Designing a minibinder against ATP synthase subunit delta

The target was subunit delta of the ATP synthase of Pelagibacter ubique.

Target sequence: MSKNKGFSETSAGRYSLALYELAVEANNLNEIEVHSASIINLITSSEDFKSLIKDPTNNKEDQLNALSKISEQYKLNELLTKFLSFLISKRRFFYVDKILKSFVETCSVKRGELKAELTSAKDLTENEINNIKEELTKNFSSKIKLNYKHDASLIGGLIVQVGSTMVDTSIKNKLQQIENRMIEA

Starting binder: GPEEEKKFRDALAFGRELYRELMALLEMYYRMLGGSDEEEFKELEKEAKKKFDKLFDAYMNRLFN

Co-folded model of the target and the binder:
């Protein structure tokens, strides 16, 4: 099913890549990424800002004036402010959260970071989590952004998901595999 | 009989192979944690062995009783 009328995920990707290229060219990538994340949070936490974006009764001038005030209040990077003004002028400001989220993800991917989900039977110490992160870094030759979850039902071991790859090293799973092989034998 | 003895030896060898796989997984887990709490690891190994032995006993009973 189509995502949105006149706007698609590939369109969000194109705007995001454009911002990325501009940010790299201006040698301002880190600041623009941080400020983009702040804008994303503002969309979530402020009904006034969400309304500015989503309410169809706001004209371009209202949005530009409000953007100018927000930019000054939060001391937004000038290139990011110009990019947001451009989105307003192209009637794409409605999709700004999708565009900036895609941009932040592009930054992560371009740094070579992989998201990993770690589920462990044991409540791991910070040292143990770091050791696992180091092992994943070796195996995937990439920096790992690790999210951690405790699940005692695994009995022992770990479940690790990196991208589309899932490795279940839990004792629970291994014992189930052994039982199945004994039944089939 | 010779066929029954072979079946018994094959079942034991199968069990040993599966037990080695379980222990190899435990060793990998211990190394991934950086060789942390050895006593906790030994307790986990003991629990895993206990669970394995239950499965293997059931398997042997099915085959020979």
């Amino acid at each position: 099913m189509s995502k949105n009328k006149g706007f698609s995920e590939t369109s969000a990707g194109r705007y995001s890549l454009a911002l990325y290229e501009l940010a790299v060219e201006a040698n301002n990538l880190n600041e623009i990424e941080v400020h983009s994340a702040s804008i994303i949070n503002l969309i979530t936490s402020s009904e006034d800002f969400k309304s500015l974006i989503k309410d169809p009764t706001n004209n371009k001038e209202d949005q530009l004036n409000a953007l100018s005030k927000i930019s000054e209040q939060y001391k937004l990077n000038e290139l990011l402010t110009k990019f947001l003004s451009f989105l307003i002028s192209k009637r794409r400001f409605f999709y700004v959260d999708k565009i900036l989220k895609s941009f932040v993800e592009t930054c992560s991917v371009k740094r070579g970071e992989l998201k990993a989900e770690l589920t462990s039977a044991k409540d791991l110490t910070e040292n143990e989590i770091n050791n696992i992160k180091e092992e994943l870094t070796k195996n995937f030759s990439s920096k790992i952004k690790l999210n951690y979850k405790h699940d005692a039902s695994l009995i022992g071991g770990l479940i690790v998901q990196v991208g589309s790859t899932m490795v279940d090293t839990s004792i629970k799973n291994k014992l189930q595999q052994i039982e199945n092989r004994m039944i089939e034998a | 009989g010779p066929e029954e003895e072979k079946k018994f030896r094959d079942a034991l060898a199968f069990g040993r192979e599966l037990y080695r796989e379980l222990m190899a997984l435990l060793e990998m887990y211990y190394r991934m944690l950086g060789g942390s709490d050895e006593e906790e690891f030994k307790e986990l190994e003991k629990e895993a062995k206990k669970k394995f032995d239950k499965l293997f006993d059931a398997y042997m009973n099915r085959l020979f009783n």

The site ran from a target helix bearing Glu128, Asn131, Ile132 and Glu135, across a stretch around Leu158 and Thr169, to a helix presenting hydrophobic Ile171, Leu175, Ile178 and Met182 beside charged Lys174 and Arg181. The 65-residue binder met it with two helices. Binding was never measured: every structure and outcome here was computed.

Each round altered the parent, meaning the best design so far. Replacements were always in the binder, and the partners they touched belong to the target.

1. Phe14His with Glu17Leu was predicted to worsen binding. On the first helix, Phe14 had rested against the target's Arg181, Met182 and Ala185, which the smaller, more polar histidine only grazed. Leu17 lost a faint contact with Arg181 and the charge that complemented it. Either could have mattered.

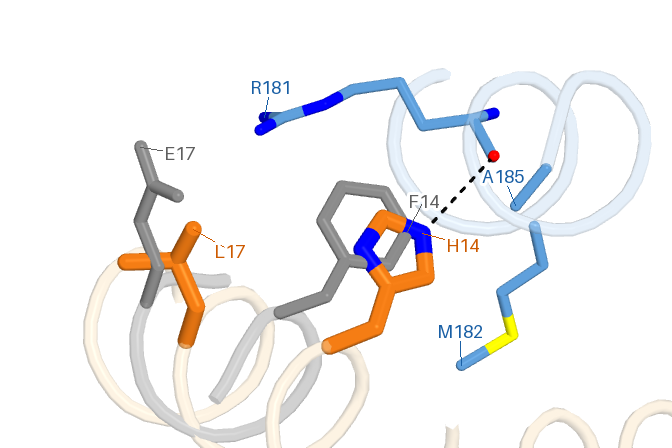
Phe14His and Glu17Leu near Arg181, Met182 and Ala185, with old side chains gray, new ones orange and target residues blue. Here and below, any dashes link polar atoms that lie close in one sampled model; a bond that most other predictions lack is treated as absent in the text.

2. For Phe14Asn, Tyr29Trp and Arg62His, predicted affinity stayed about level. Asn14 lost steady contact, and His62 dropped arginine's hydrogen bond to the target's Met182 backbone. The larger Trp29 kept tyrosine's partners, Gly157 and Leu158, and added Thr169, perhaps compensating.

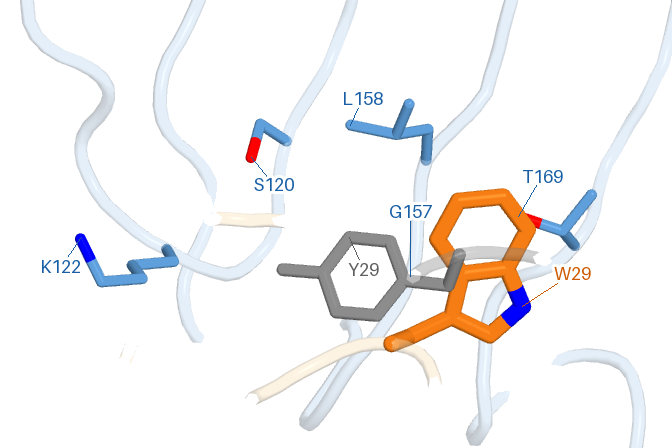
Tyr29Trp with the target's Gly157, Leu158 and Thr169.

3. The model said Phe14Trp, Leu22His and Tyr29Ile greatly weakened the interface. It could no longer place the binder reliably. Leu22 had nestled against the target's Ile171, Lys174 and Leu175, a largely greasy patch where polar histidine seemed a poor fit, though all three replacements remained suspects.

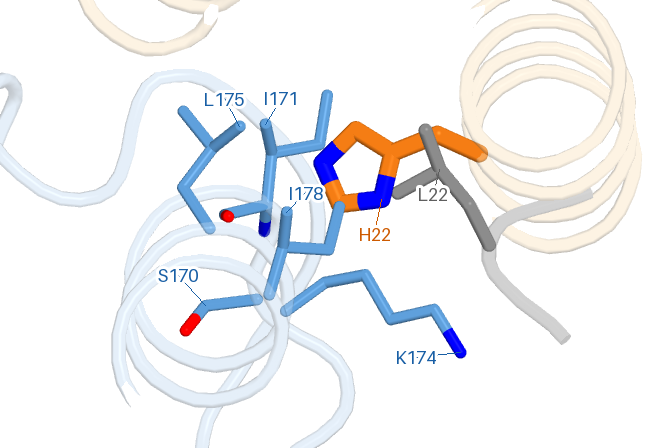
Leu22His with the target's Ile171, Lys174 and Leu175.

4. With Leu18Pro, Leu44Arg and Leu55Ala, predicted binding held. Pro18 kept the target's Ile178 but lost Arg181 and Met182, Arg44 traded Gly156 away while keeping Ile155, and Ala55 kept Glu179 without Leu175. New hydrogen bonds, from the binder's Tyr29 to Thr169 and Tyr30 to the Ile155 backbone, may have offset the thinner packing.

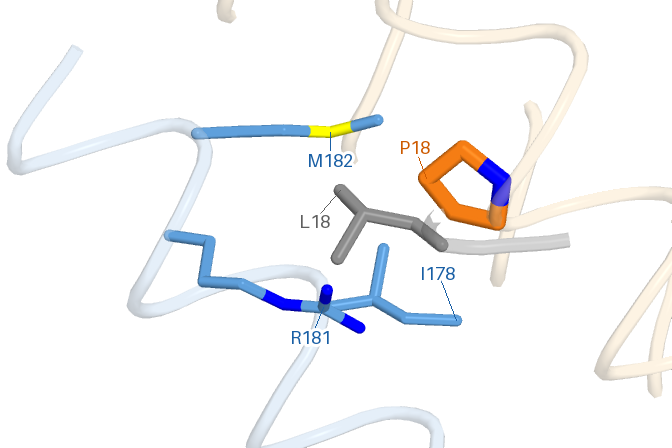
Leu18Pro with the target's Ile178, Arg181 and Met182.

5. Leu25His, Glu40Arg and Leu55Ala lowered predicted affinity. His25 gained a hydrogen bond to the target's Thr169 backbone but left Ile171, and Ala55 hardly reached the surface. Arg40 turned a salt bridge with Lys122 into a meeting of positive charges, a plausible cause of the decline.

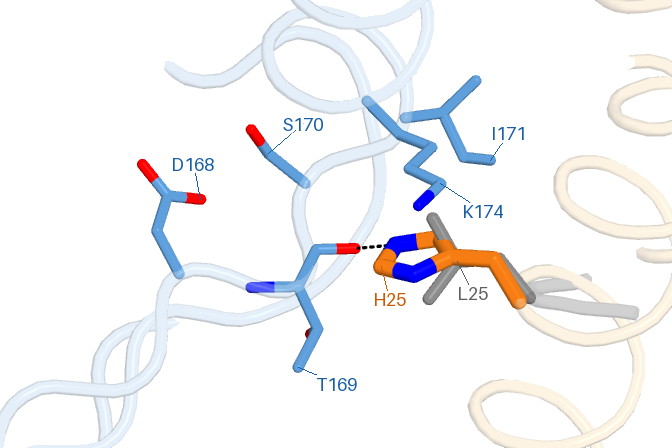
Leu25His with the target's Thr169, Ile171 and Lys174.

6. In the model, Leu25Asn with Leu33Ile strengthened the interface, and this became the parent. Asn25 gave up the target's Ile171 but stayed against Thr169 and Lys174, hydrogen-bonding to the Thr169 backbone; a small amide plausibly suited that polar edge. Ile33 retained Glu128 and Ile132, while backbone hydrogen bonding to Asn131 shifted from binder position 33 to Arg31 and Met32. Neither replacement was tested alone.

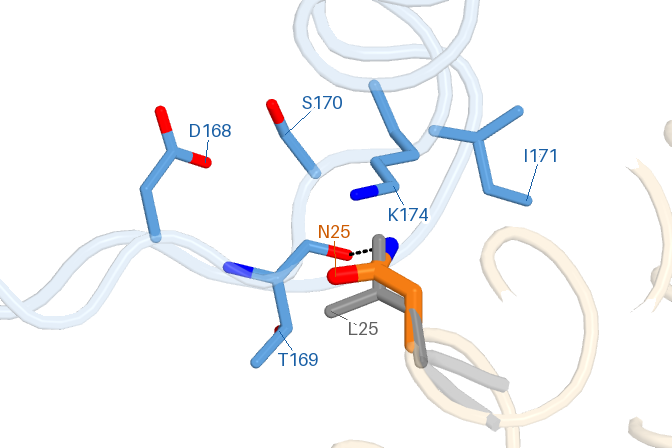
Leu25Asn with the target's Thr169, Ser170 and Lys174.

7. After Arg9Lys and Arg31His, binding was expected to worsen. Position 9 had no lasting contact before or after. His31 lost the backbone hydrogen bond to the target's Asn131, and the binder's Met32 lost its bonds to Asn131 and Ile132, suggesting that this end of the first helix had loosened.

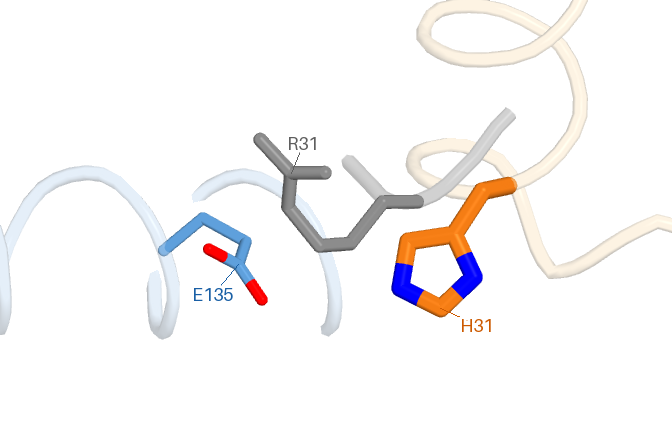
Arg31His near the target's Glu135.

8. Leu18Ile, Leu26Phe and Tyr29Phe sharply reduced predicted affinity. No dependable complex emerged. The original residues had covered the target's Ile178, Ile171 and Leu158, respectively. All three replacements were hydrophobic, so altered shape or the missing tyrosine hydroxyl may have mattered.

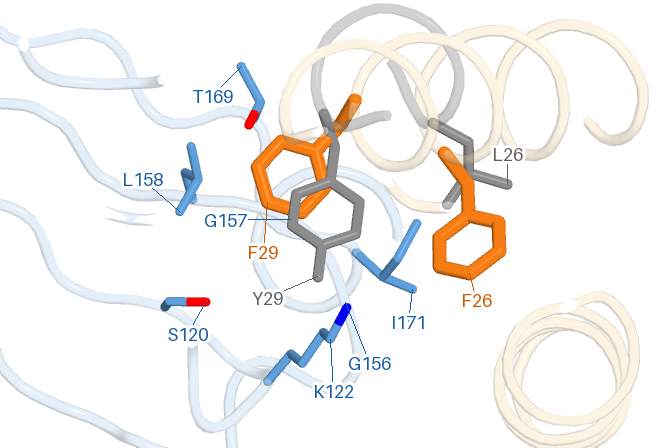
Tyr29Phe and Leu26Phe with the target's Gly157, Leu158 and Ile171.

9. The model left the interface essentially intact with Asn25Thr, Leu26Ile and Leu55Ile. The isoleucines preserved the leucines' contacts, with the target's Ile171 for position 26, and Leu175 and Glu179 for position 55. Thr25 stayed against Thr169 and Lys174 without the hydrogen bond, so that bond appeared dispensable here.

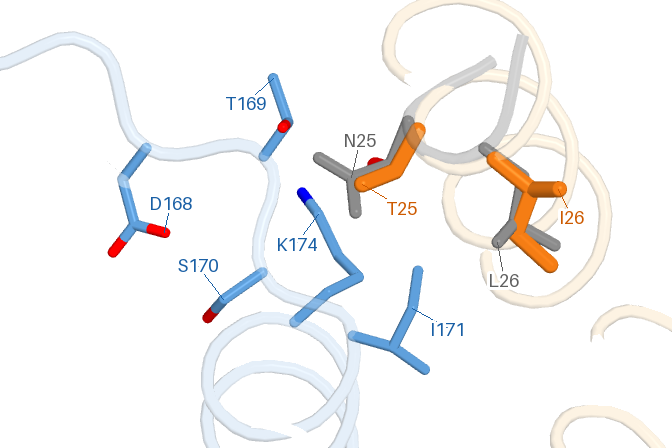
Asn25Thr and Leu26Ile with the target's Thr169, Ile171 and Lys174.

10. With Asn25His, Ile33Phe and Leu44Phe, predicted binding declined. His25 kept the bond to the target's Thr169 but exchanged Lys174 for Ile171. Phe33 moved from Ile132 toward Leu124, and Phe44 lost Gly156 and Ile171. The backbone bonds to Asn131 also vanished, as though the bulkier rings had shifted the binder.

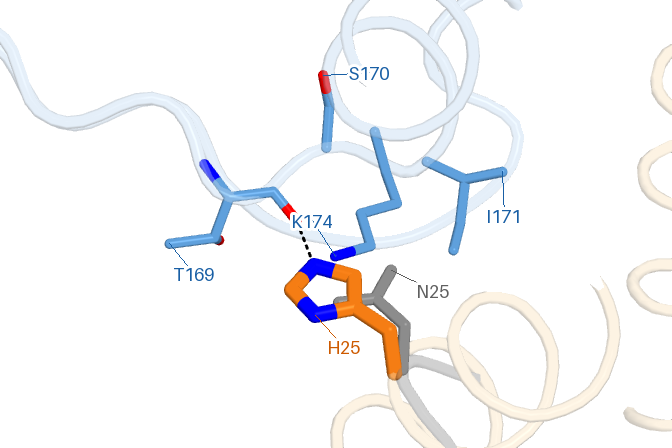
Asn25His with the target's Thr169, Ile171 and Lys174, the old binder laid onto the new pose.

11. Glu21Gln, Tyr29Pro and Leu55Phe weakened computed affinity. Neutral Gln21 replaced salt bridges to the target's Lys174 and Arg181 with a hydrogen bond to Arg181. Pro29 touched Ile171 and made backbone contact with Gly157, but abandoned Leu158. Phe55 kept leucine's partners, making the lost charge and lost ring the likelier causes.

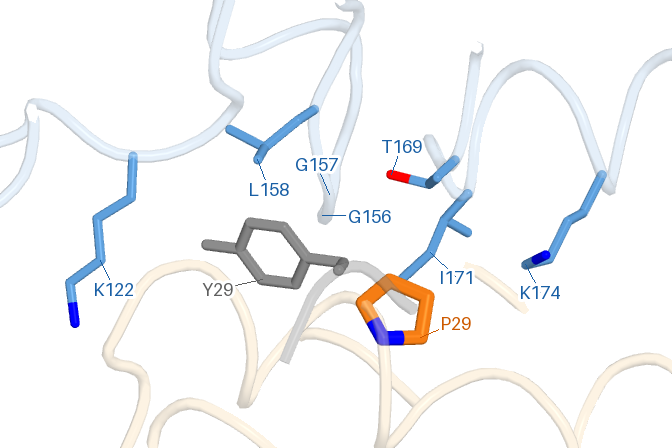
Tyr29Pro with the target's Gly157, Leu158 and Ile171.

12. According to the model, Phe14His with Met32Leu left the interface about as strong. His14 retained only the target's Ala185. Leu32 kept the backbone bonds to Asn131 and Ile132, while its packing moved from Ile132 and Leu158 to Glu135. Histidine at 14 was thus tolerated in this company.

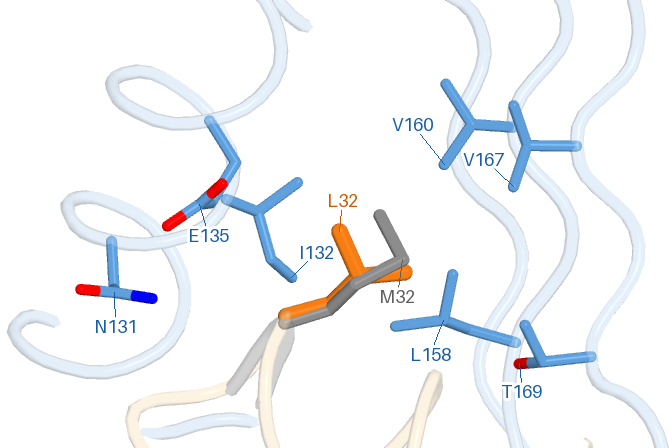
Met32Leu with the target's Asn131, Ile132, Glu135 and Leu158.

13. With Phe14Leu and Met32Leu, predicted binding again held. Leu32 behaved as before, and Leu14 merely brushed the target's Arg181 and Ala185. The binder's Glu17 formed a salt bridge with Arg181 and Leu22 reached Ile178, possibly making up for the missing ring.

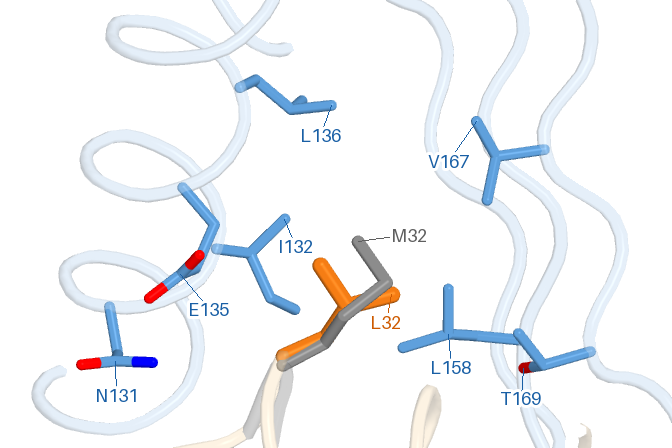
Met32Leu with the target's Asn131, Ile132 and Glu135.

14. For Leu18Tyr, Glu47Ile and Arg62Tyr, expected affinity fell steeply. The binder's position became uncertain. Glu47 had only skimmed the target's Ile155, and Arg62's bond to Met182 had been expendable in round 2. Suspicion therefore fell on tyrosine crowding Leu18's place against Ile178, Arg181 and Met182.

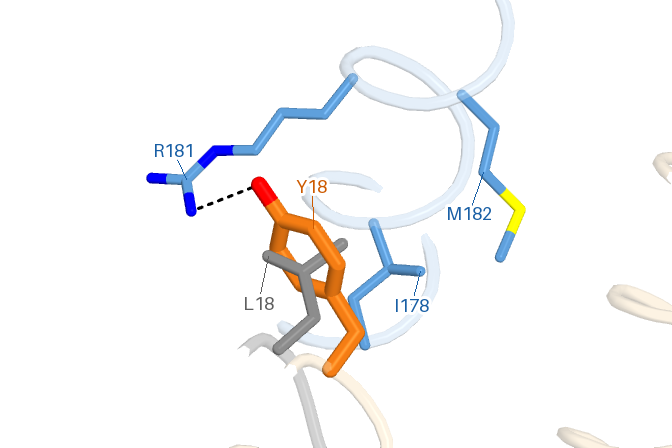
Leu18Tyr with the target's Ile178, Arg181 and Met182.

15. The model found that Leu18Met with Leu22Lys severely weakened the interface. It offered no trustworthy arrangement. Both leucines had lain along the target's helix, Leu22 against Lys174 and Leu175. Lysine there would bring a positive charge beside another, in a hydrophobic patch, although methionine could not be cleared.

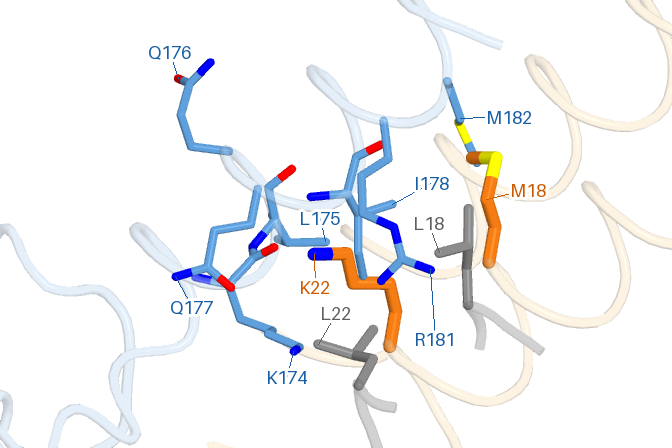
Leu22Lys and Leu18Met near the target's Lys174, Leu175 and Ile178, the variant laid onto the earlier design's pose.

16. With Glu21Phe, Leu22Trp and Tyr29Trp, predicted binding was far worse. Again no credible complex formed. Trp29 had been tolerated in round 2, which pointed toward the others: Phe21 could not form salt bridges with the target's Lys174 and Arg181, and Trp22 was probably too large for leucine's space.

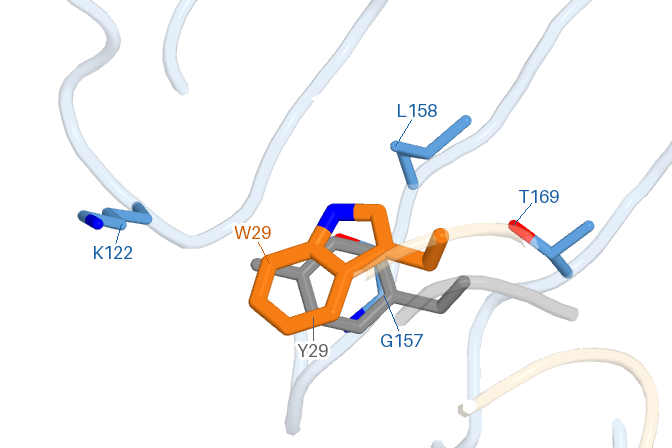
Tyr29Trp with the target's Gly157, Leu158 and Thr169.

17. Arg31His, Asp37Asn and Glu47Ile raised predicted affinity, giving a new parent. Unlike in round 7, His31 kept the backbone bond to the target's Asn131, and it also lay against Glu135 and hydrogen-bonded to it. Asn37, in the loop, stayed clear of the target, and Ile47 still only skimmed Ile155. Both removed negative charge, but the contacts did not explain why histidine behaved differently.

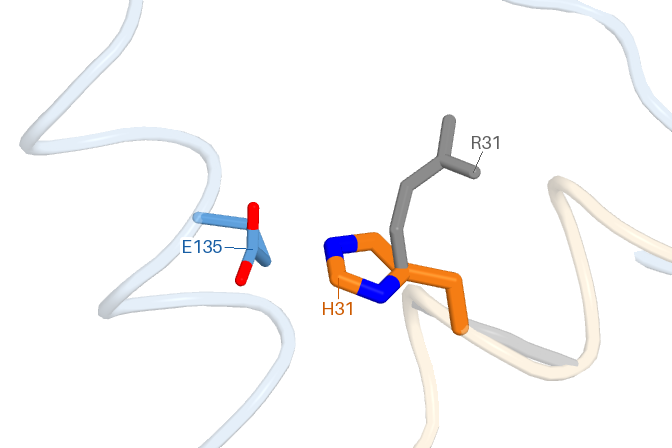
Arg31His beside the target's Glu135.

18. The model said Met28Gln, Tyr30Phe and Met32Leu strengthened the interface, and they were kept. Gln28 preserved methionine's contact with the target's Thr169, and position 30 still had no steady partner. Leu32 moved from Leu158 to Glu135 and gained a backbone bond to Ile132, while the binder's Leu22 reached Ile178. Met32Leu had appeared in two level rounds, so credit belonged to the combination.

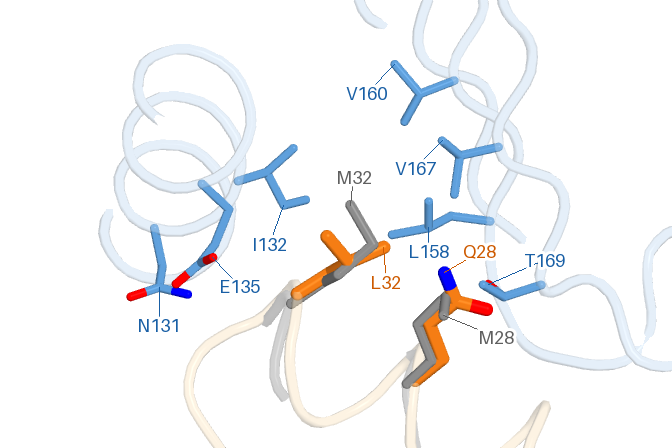
Met32Leu and Met28Gln with the target's Ile132, Glu135 and Thr169.

That design was the best overall, predicted with confidence and expected to bind far better than the start. It carried Leu25Asn, Met28Gln, Tyr30Phe, Arg31His, Met32Leu, Leu33Ile, Asp37Asn and Glu47Ile.

Final binder: GPEEEKKFRDALAFGRELYRELMANLEQYFHLIGGSNEEEFKELEKIAKKKFDKLFDAYMNRLFN

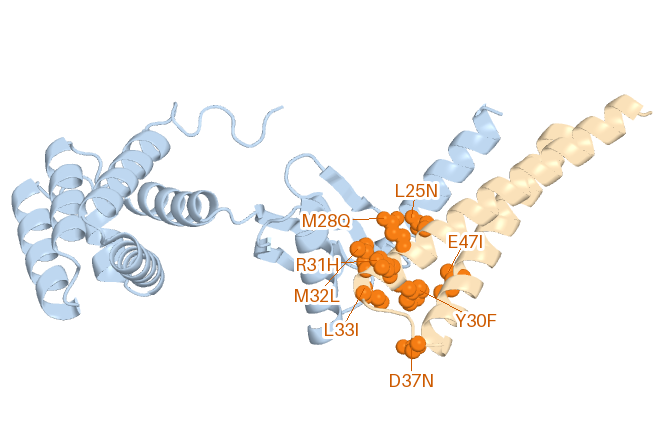
The whole final complex, target pale blue and binder pale orange, with side chains that differ from the start as orange spheres.

What, then, did this target want? The predictions favored a hydrophobic core along its Ile171-to-Met182 helix, supplied by the binder's Leu18, Leu22, Leu44, Phe52, Leu55, Phe56 and Tyr59. Around that core they favored Glu21 facing Lys174 and Arg181, Glu40 facing Lys122, and a large aromatic at 29 over Gly157 and Leu158. Near the target's Thr169, small polar Asn or Thr suited position 25. The end of the first helix did best with His31, Leu32 and Ile33, lying along the target's Glu128-to-Glu135 helix and bonded to it through the backbone. Positions 14, 55 and 62 allowed some variation.

Since replacements always came in groups, the warnings were inferences. The predictions disfavored polar, charged or bulky residues at 22, most substitutes at 18, histidine at 25, added rings at 33 and 44, and loss of the negative charges at 21 and 40.